User: The target is a DUF7736 domain-containing protein from Enterobacterales, possibly just one domain of it: MKKLTPQQCIILTGFTGILHGEFEWFHEDLEKRLGREVQTSELGYPEFMQACRRLYEEEFNNLMPD

The starting binder is an antibody Fv: VH: QVQLQESGPGLVKPSETLSLTCTVSGGSSPGSIILWGWIRQPPGKGLEWIGSIVQGRSTFYNPSLKSRVTISVDTSKNQFSLKMNSMTAADTAVYYCARLEFYMDFLIEDDPDRFKDYWGQGTLVTVSS VL: QSALTQPPSVSGAPGQRVAISCTGSSANIGAGYPVHWYQQLPRTAPKLLIYGNNRRASGVPDRFSGSQSGTSASLVITGLQPEDEADYFCQSGATGGGRGVFGTGTKVTVL

A model of the two together, with the target as the first chain:
């Protein structure tokens, strides 16, 4: 059984809102995607996390089998 | 049920280092993200964020204080600590420790407890020669 | 770091409506950072009142409401009660490392 890579953990976290791997991995990746600093408490705002899901959706779908 | 208590000296001499500890009792909610913070308030004035640590790993500091502040967590003792070097009279304030618990899981969006804050009662630190 | 400006004080009689402004800039509220509001009763620690612009924290009465537009935010208290006499602080993130910038604070006095 293969362990998830850090990038796969980031994608799963961004799509589901459930932390996989280290918080720092997801937080830093999200800042890069948004082009701004992300206040940690923003991540507890459901509308914000729903918007983040859209940033990860294509990559999440690419993890799925055909 | 979560309780926070600051401990440390109430008087610090100029140029010395302040060392404060926040002791936590009570558990966390499963699946929540834990943010710890130190905030201070000079007498009769507003609130100033000093720094935060997320999940016991990622630290963030107020840029104006970063050069002289260190924040750490000792999970085995349920303790959250602040060290601040080179204290001056301008650093006289009530110092609060705080804990924020929140969920990133947006499927629980209607839960009024998805954001919870806990604060210590505060400890006055006076910087005087 | 970017300041969030609030009126120093507002007042109202019991039952009245008061509003507290929180004026920011394009570097904080205008950059999309949500606004949080804290209530600080006399001689006590602050407590979260509103998070994410308009969501009430657990146990907060519905007479407290928050809103955000442009680079500013507002906290409204309807049906003002004597126990609402406190200091109120807005808070937001900001570009340039401002991860918890507090507003200047507003004292609410109940007449």
């Amino acid at each position: 059984m293969k362990k998830l890579t850090p990038q796969q953990c980031i994608i799963l976290t961004g799509f589901t809102g459930i932390l996989h791997g280290e918080f720092e991995w997801f937080h830093e990746d999200l800042e890069k995607r948004l082009g701004r600093e992300v206040q940690t408490s923003e991540l507890g705002y459901p509308e914000f996390m729903q918007a983040c899901r859209r940033l990860y959706e294509e990559e999440f779908n690419n993890l799925m089998p055909d | 049920q979560v309780q926070l208590q600051e401990s440390g000296p109430g008087l610090v001499k100029p140029s010395e280092t302040l060392s404060l500890t926040c002791t936590v009792s009570g558990g966390s909610s499963p699946g929540s993200i834990i943010l710890w913070g130190w905030i201070r308030q000079p007498p009769g004035k507003g609130l100033e964020w000093i720094g935060s640590i997320v999940q016991g790993r990622s630290t963030f500091y107020n840029p104006s204080l970063k050069s002289r502040v260190t924040i750490s967590v000792d999970t085995s003792k349920n303790q959250f600590s602040l060290k601040m070097n080179s204290m001056t009279a301008a650093d006289t304030a009530v110092y609060y420790c705080a804990r924020l618990e929140f969920y990133m899981d947006f499927l629980i969006e209607d839960d009024p407890d998805r954001f919870k804050d806990y604060w210590g009662q505060g400890t006055l630190v006076t910087v005087s020669s | 770091q970017s300041a969030l400006t609030q009126p120093p004080s507002v007042s109202g009689a019991p039952g009245q409506r008061v509003a507290i402004s929180c004026t920011g800039s394009s570097a904080n509220i205008g950059a999309g950072y949500p606004v949080h509001w804290y209530q600080q009763l006399p001689r006590t620690a602050p407590k979260l009142l509103i998070y994410g612009n308009n969501r009430r924290a657990s146990g907060v009465p519905d007479r407290f409401s928050g809103s955000q537009s442009g680079t500013s935010a507002s906290l409204v208290i309807t049906g003002l009660q004597p126990e609402d006499e406190a200091d109120y602080f807005c808070q937001s993130g900001a570009t340039g490392g401002g991860r918890g910038v507090f507003g200047t604070g507003t004292k609410v006095t109940v007449l």

Where do they meet?

Reply: The VH loops cover a hydrophobic patch formed by the target's Leu19, Phe23, Leu43, Pro46 and Met49, while VL lies along the more polar stretch from Arg36 to Glu47. Numbering is sequential along each chain; binder residues are marked VH or VL, and unmarked ones are the target's. Every structure and outcome here is computed, not measured.

User: What does VH W36D do? That CDR-H1 tryptophan has no lasting target contact.

Reply: The candidate ranks better and becomes the baseline. VH Asp36 makes no contact either, but VH Phe102 reaches Ser41 and VH Phe106 reaches Thr16, so the effect is presumably indirect.

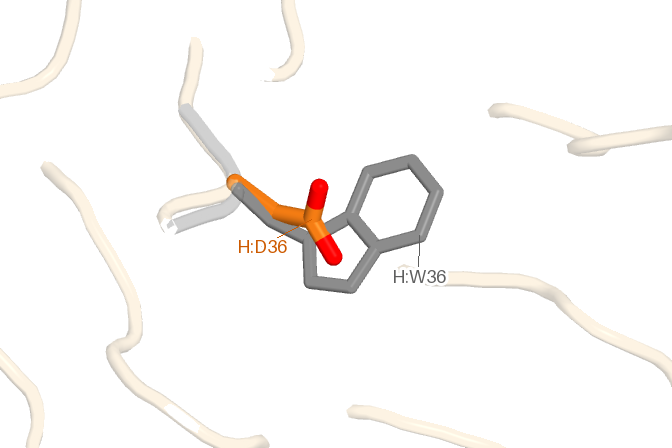
VH W36D has no target residue near enough to draw; close-ups show old side chains in gray, new ones in orange and target residues in blue. In every panel, a dashed line is a polar contact in that particular model; a bond that most other predictions lack is treated as absent in the text.

User: Next door, VH Leu35 grazes Thr40. What about VH L35E?

Reply: Computed binding holds level, so the baseline stays. The glutamate hydrogen-bonds to Thr40, which may only repay the cost of taking a charge out of water.

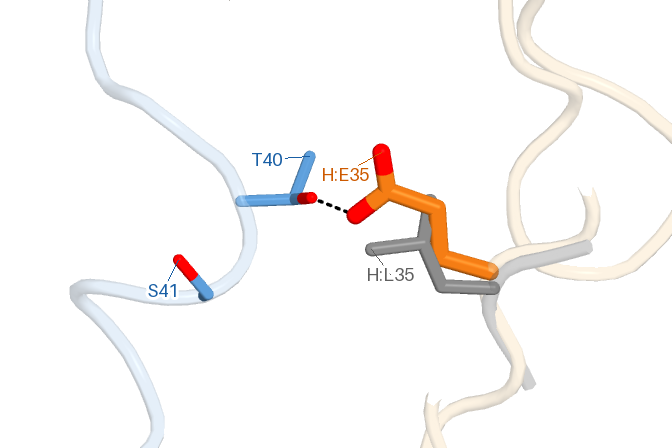
VH L35E is shown with the target's Thr40 and Ser41.

User: Take VH S58T + VH D105Y + VL P34F. The serine brushes Glu24, the aspartate pairs backbones with Gly17, and the proline rests on Glu42.

Reply: The ranking hardly moves, and none is kept. VH Thr58 hydrogen-bonds to Glu24, VH Tyr105 preserves the backbone pairing, and VL Phe34 adds Tyr45 and Phe48. Contacts lost elsewhere, including VL Arg55 with Pro46, may offset these.

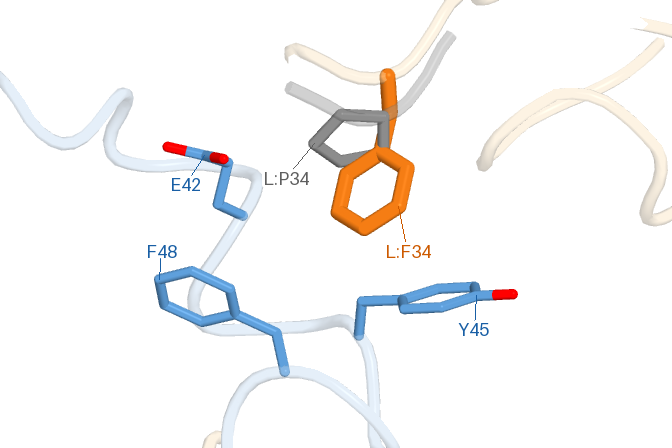
VL P34F is shown with the target's Glu42, Tyr45 and Phe48.

User: And VH F60Y + VL R55K + VL G98K? The phenylalanine touches His27, the arginine lies against Tyr45 and Pro46 and salt-bridges Glu47, and the glycine has no partner.

Reply: There is no clear predicted change, so the baseline stands. VH Tyr60 adds a hydrogen bond to His27, VL Lys55 retains only Tyr45, and VL Lys98 finds nothing. The new bond and the lost salt bridge may cancel.

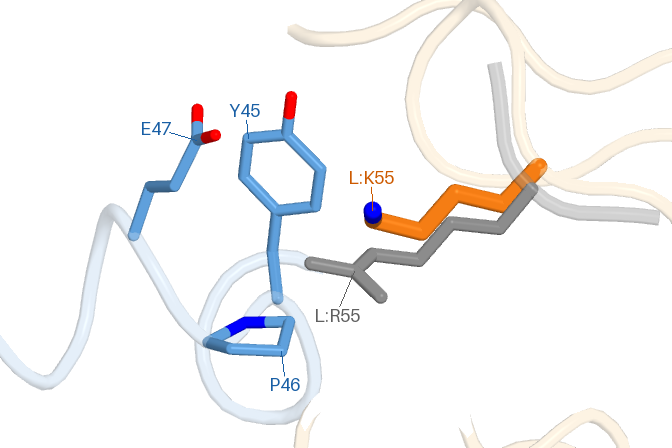
VL R55K is shown with the target's Tyr45, Pro46 and Glu47.

User: How about VH L35E + S58T + I108L? The first two sites skim Thr40 and Glu24, and the CDR-H3 isoleucine has no steady contact.

Reply: This is a predicted gain, and all three enter the baseline. VH Glu35 settles against Thr40 and VH Thr58 against Glu24, while VH Leu108 stays off the target. A closer fit may help, but no single mutation can take the credit.

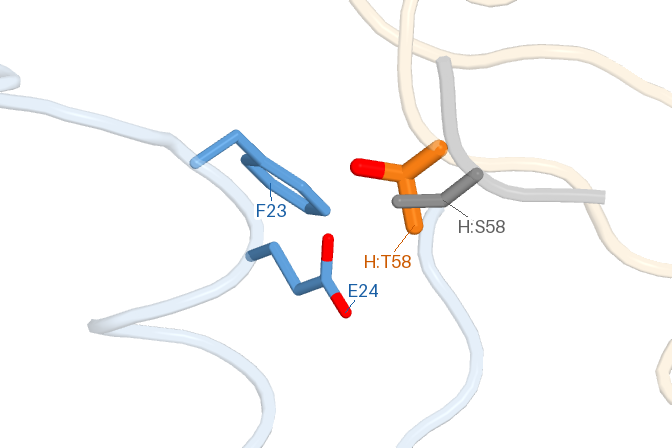
VH S58T is shown with the target's Phe23 and Glu24.

User: Consider VH R114K + VH F115L + VL G96F. The arginine bonds to Gly44's backbone and touches Pro46, the phenylalanine covers Ser41 and Gly44, and the glycine's backbone bonds to Glu37.

Reply: Computed binding goes down, so the set is dropped. VH Lys114 holds only Pro46, and the other two lose their contacts. Gly44 has no side chain, so its exposed backbone probably suits a flat ring and arginine's reach.

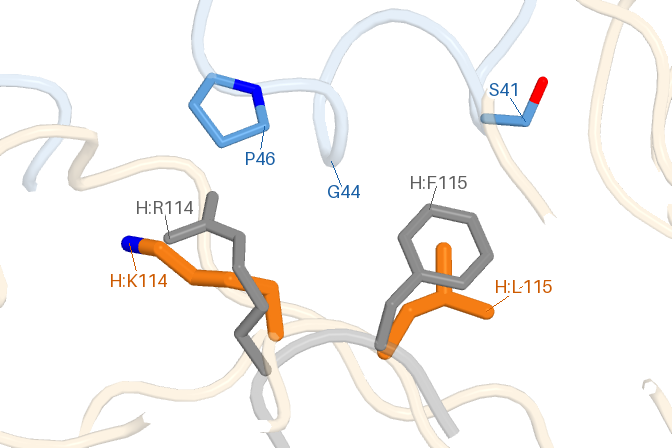
VH R114K + F115L is shown with the target's Ser41, Gly44 and Pro46.

User: What of VH I33Y + VH Y103R + VL G98I? The isoleucine sits against Leu19 and Phe23, the tyrosine skims Leu43 and Gly44, and the glycine skims Glu37.

Reply: It ranks far worse and is discarded. VH Tyr33 and VH Arg103 keep their predecessors' partners, and VL Ile98 gains a backbone bond to Gln39. However, VH Met104 loses Phe26 and VH Asp105 loses Gly17, suggesting that the added ring or charge displaces CDR-H3.

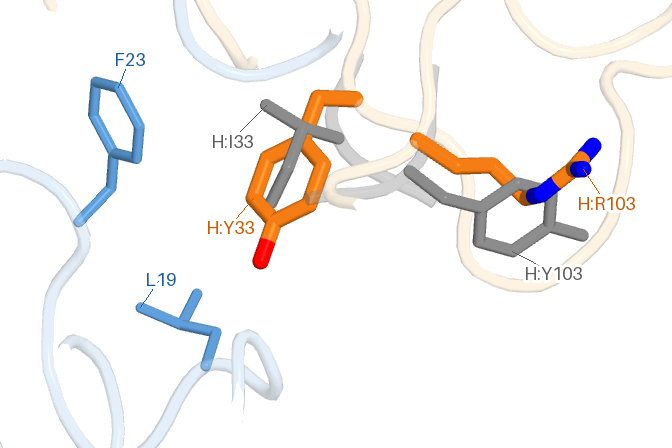
VH I33Y + Y103R is shown with the target's Leu19 and Phe23.

User: What if that glycine near Glu37 changes alone, as VL G98F?

Reply: The candidate ranks about even, leaving the baseline in place. The ring finds no stable partner, so this CDR-L3 position seems to tolerate bulk without using it.

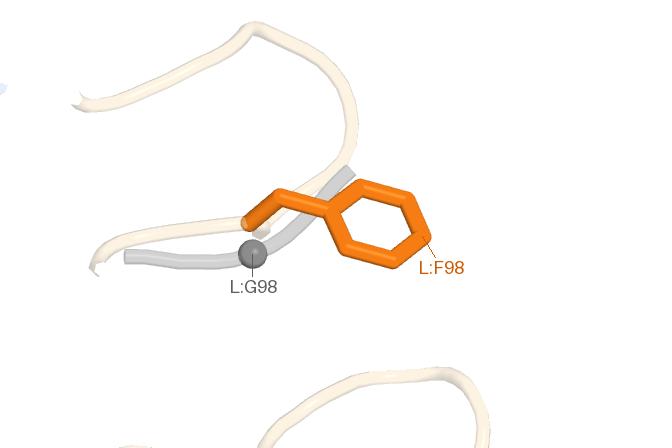
VL G98F is shown with no target residue close enough to draw.

User: Now VH I33F + E35F + F106L. The isoleucine meets Leu19 and Phe23, the glutamate Thr40, and the phenylalanine Pro46, Met49, Gln50 and Arg53.

Reply: The result is a large predicted loss, and nothing carries forward. Each replacement keeps the same partners, but VH Gln55 loses Phe23 and VH Met104 loses Phe26. New rings in CDR-H1 may crowd the patch, though the cause is not isolated.

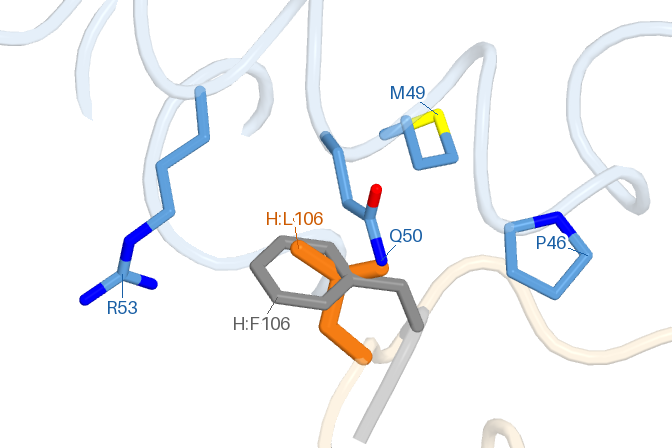
VH F106L is shown with the target's Pro46, Met49, Gln50 and Arg53.

User: And VH D105E + VH R114K + VL Y33R? The aspartate pairs with Gly17, the arginine holds Gly44 and Pro46, and the tyrosine spans Arg36, Glu37, Gln39 and Glu42.

Reply: This ranks worse and is set aside. VH Glu105 loses the backbone pairing, VH Lys114 disengages, and VL Arg33 gives up the tyrosine's contacts to sit near Arg36. Like charges there probably add to the damage.

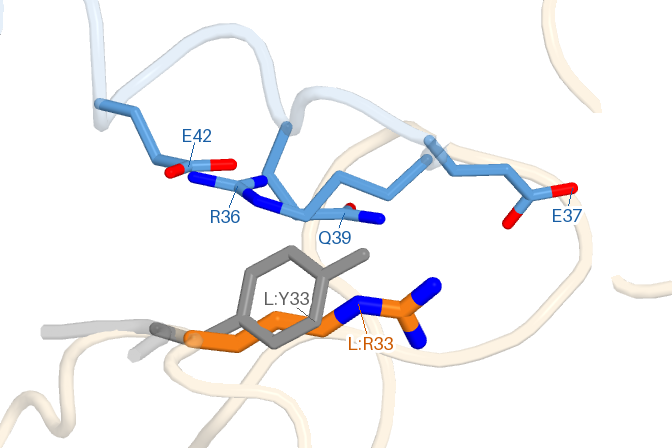
VL Y33R is shown with the target's Arg36, Glu37, Gln39 and Glu42.

User: What about VH F106I + VL P34A + VL H36N? The phenylalanine lies along the helix from Pro46 to Arg53, the proline touches Glu42, and the histidine hydrogen-bonds to Ser41.

Reply: Computed binding goes up, making this the baseline. VH Ile106 keeps Pro46, Met49 and Gln50 but releases Arg53. VL Ala34 touches Tyr45 and VL Asn36 hydrogen-bonds to it, while VH Phe115 and VL Tyr51 also close in. The smaller side chains plausibly make room for that target ring.

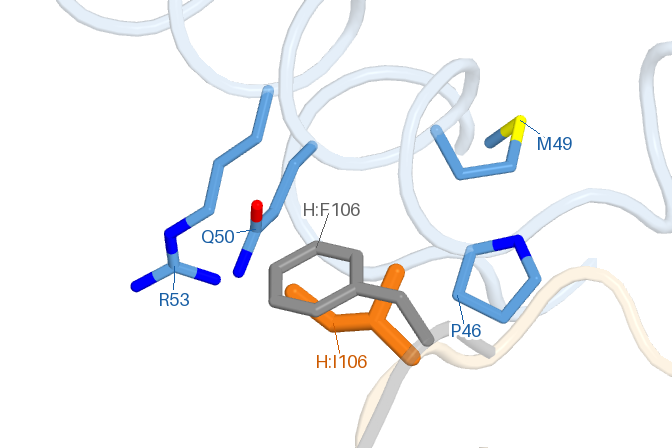
VH F106I is shown with the target's Pro46, Met49, Gln50 and Arg53.

User: VL Arg99 leans on Gln39 and bonds to it through its backbone. How does VL R99F fare?

Reply: It brings neither predicted gain nor loss, and is not adopted. The phenylalanine only grazes Gln39, but new CDR-H3 contacts with Thr16 and Ile18 may compensate.

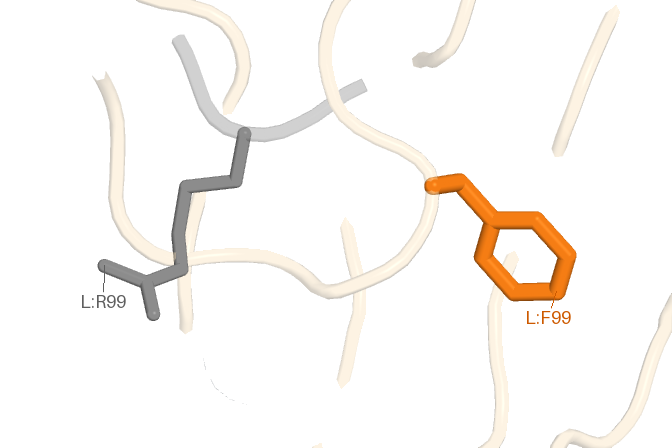
VL R99F is shown with the old binder overlaid on the new pose and no target residue close enough to draw.

User: And VH F102L, where the ring contacts Thr40, Leu43 and Gly44?

Reply: Computed binding is about the same, so the phenylalanine stays. Leucine keeps those partners and adds Ser41, suggesting that hydrophobic bulk matters more here than aromaticity.

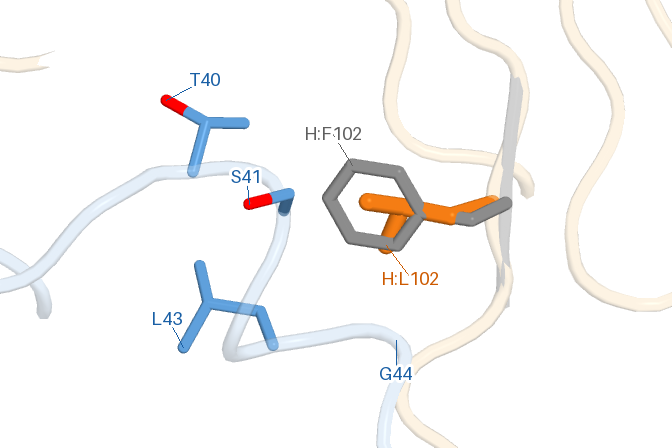
VH F102L is shown with the target's Thr40, Ser41, Leu43 and Gly44.

User: Take VH L100K + VH F115I + VL Y33K. The leucine touches Ser41, the phenylalanine Ser41, Gly44 and Tyr45, and the tyrosine Arg36, Glu37, Gln39 and Glu42.

Reply: That is a predicted loss, and the baseline holds. VH Lys100 loosens from Ser41, VH Ile115 retains only Gly44, and VL Lys33 keeps Gln39 but approaches Arg36. Lost ring surface and charge repulsion are both plausible causes.

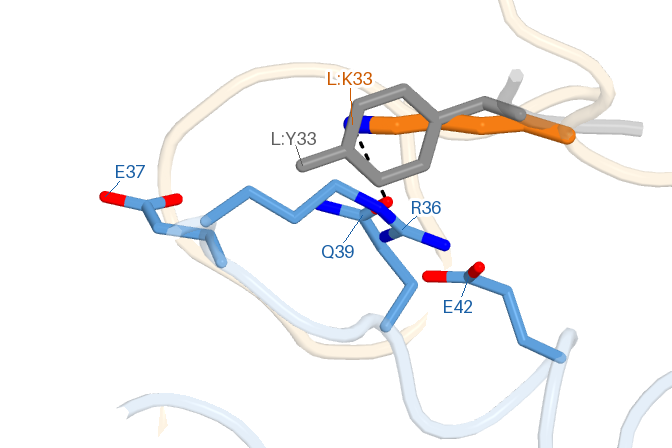
VL Y33K is shown with the target's Arg36, Glu37, Gln39 and Glu42.

User: What happens with VH I33S + VL Y51F + VL G93N? The isoleucine covers Leu19 and Phe23, the framework tyrosine meets Tyr45, and the glycine's backbone bonds to Gln39.

Reply: Computed binding falls sharply, so none is retained. VH Ser33 leaves the patch, while VL Phe51 still meets Tyr45. VL Asn93 touches Gln39 without the bond, and VL Gly96 and VL Arg99 lose their backbone bonds too. Uncovering the patch and disturbing CDR-L3 could each contribute.

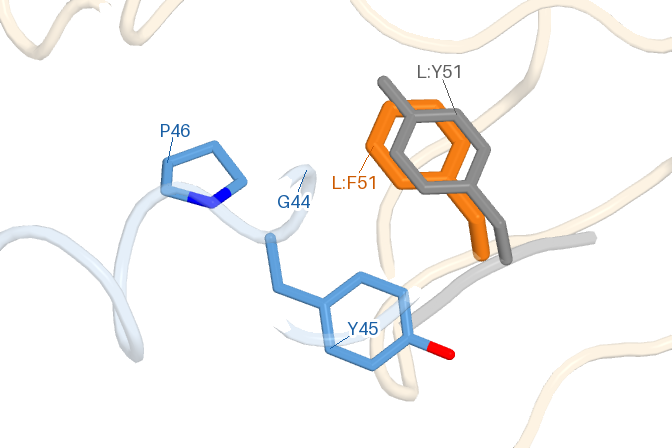
VL Y51F is shown with the target's Gly44, Tyr45 and Pro46.

User: And VL G98K alone, where the glycine currently has no steady contact?

Reply: The ranking is essentially unchanged, as is the baseline. The lysine merely brushes Gln39 and VL Arg99 loses its bond there, apparently at little cost.

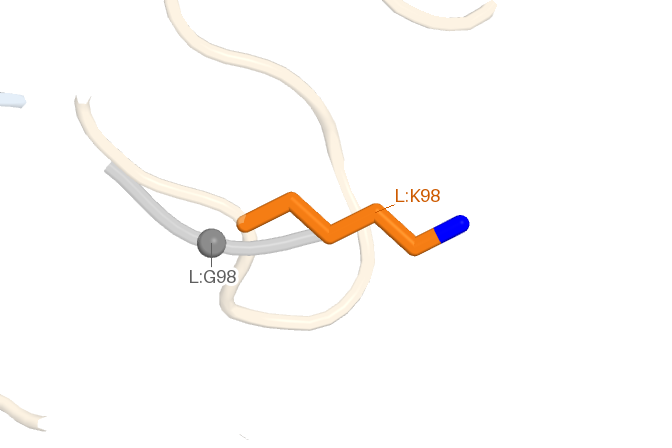
VL G98K is shown with no target residue close enough to draw.

User: Which design is best overall?

Reply: The one carrying VH L35E + W36D + S58T + F106I + I108L and VL P34A + H36N. It ranks far better than the start, with a confidently predicted interface: VH: QVQLQESGPGLVKPSETLSLTCTVSGGSSPGSIIEDGWIRQPPGKGLEWIGSIVQGRTTFYNPSLKSRVTISVDTSKNQFSLKMNSMTAADTAVYYCARLEFYMDILLEDDPDRFKDYWGQGTLVTVSS VL: QSALTQPPSVSGAPGQRVAISCTGSSANIGAGYAVNWYQQLPRTAPKLLIYGNNRRASGVPDRFSGSQSGTSASLVITGLQPEDEADYFCQSGATGGGRGVFGTGTKVTVL

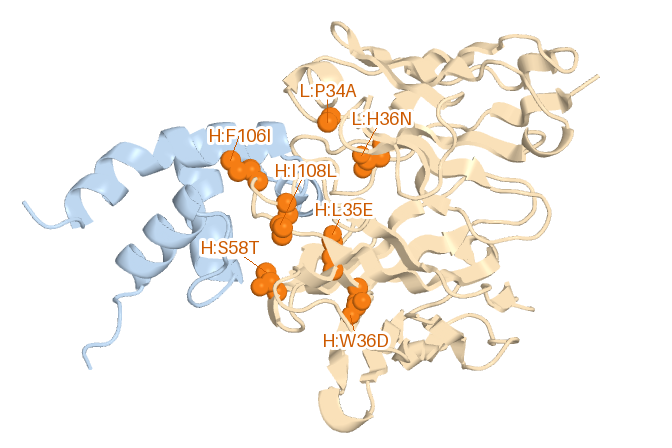
The final complex shows the target in pale blue, the binder in pale orange and the changed side chains as orange spheres.

User: So what does this target want from a binder?

Reply: The predictions favor aliphatic side chains on its hydrophobic patch: VH Ile33 against Leu19 and Phe23, VH Met104 against Leu19, Phe26, Leu43 and Met49, and VH Ile106 against Pro46 and Met49. Either phenylalanine or leucine serves at VH 102. Around Gly44 they favor VH Arg114 and VH Phe115, and around Tyr45 a small VL Ala34 and a hydrogen-bonding VL Asn36. VL Tyr33 suits the polar stretch, with backbone bonds to Gly17, Glu37 and Gln39 completing the fit.

They argue against rings or serine at VH 33, positive charge at VL 33 beside Arg36, lysine at VH 114 and aliphatic replacements at VH 115, although those mutations all appear only in combinations. Extra contacts alone do not ensure a predicted gain.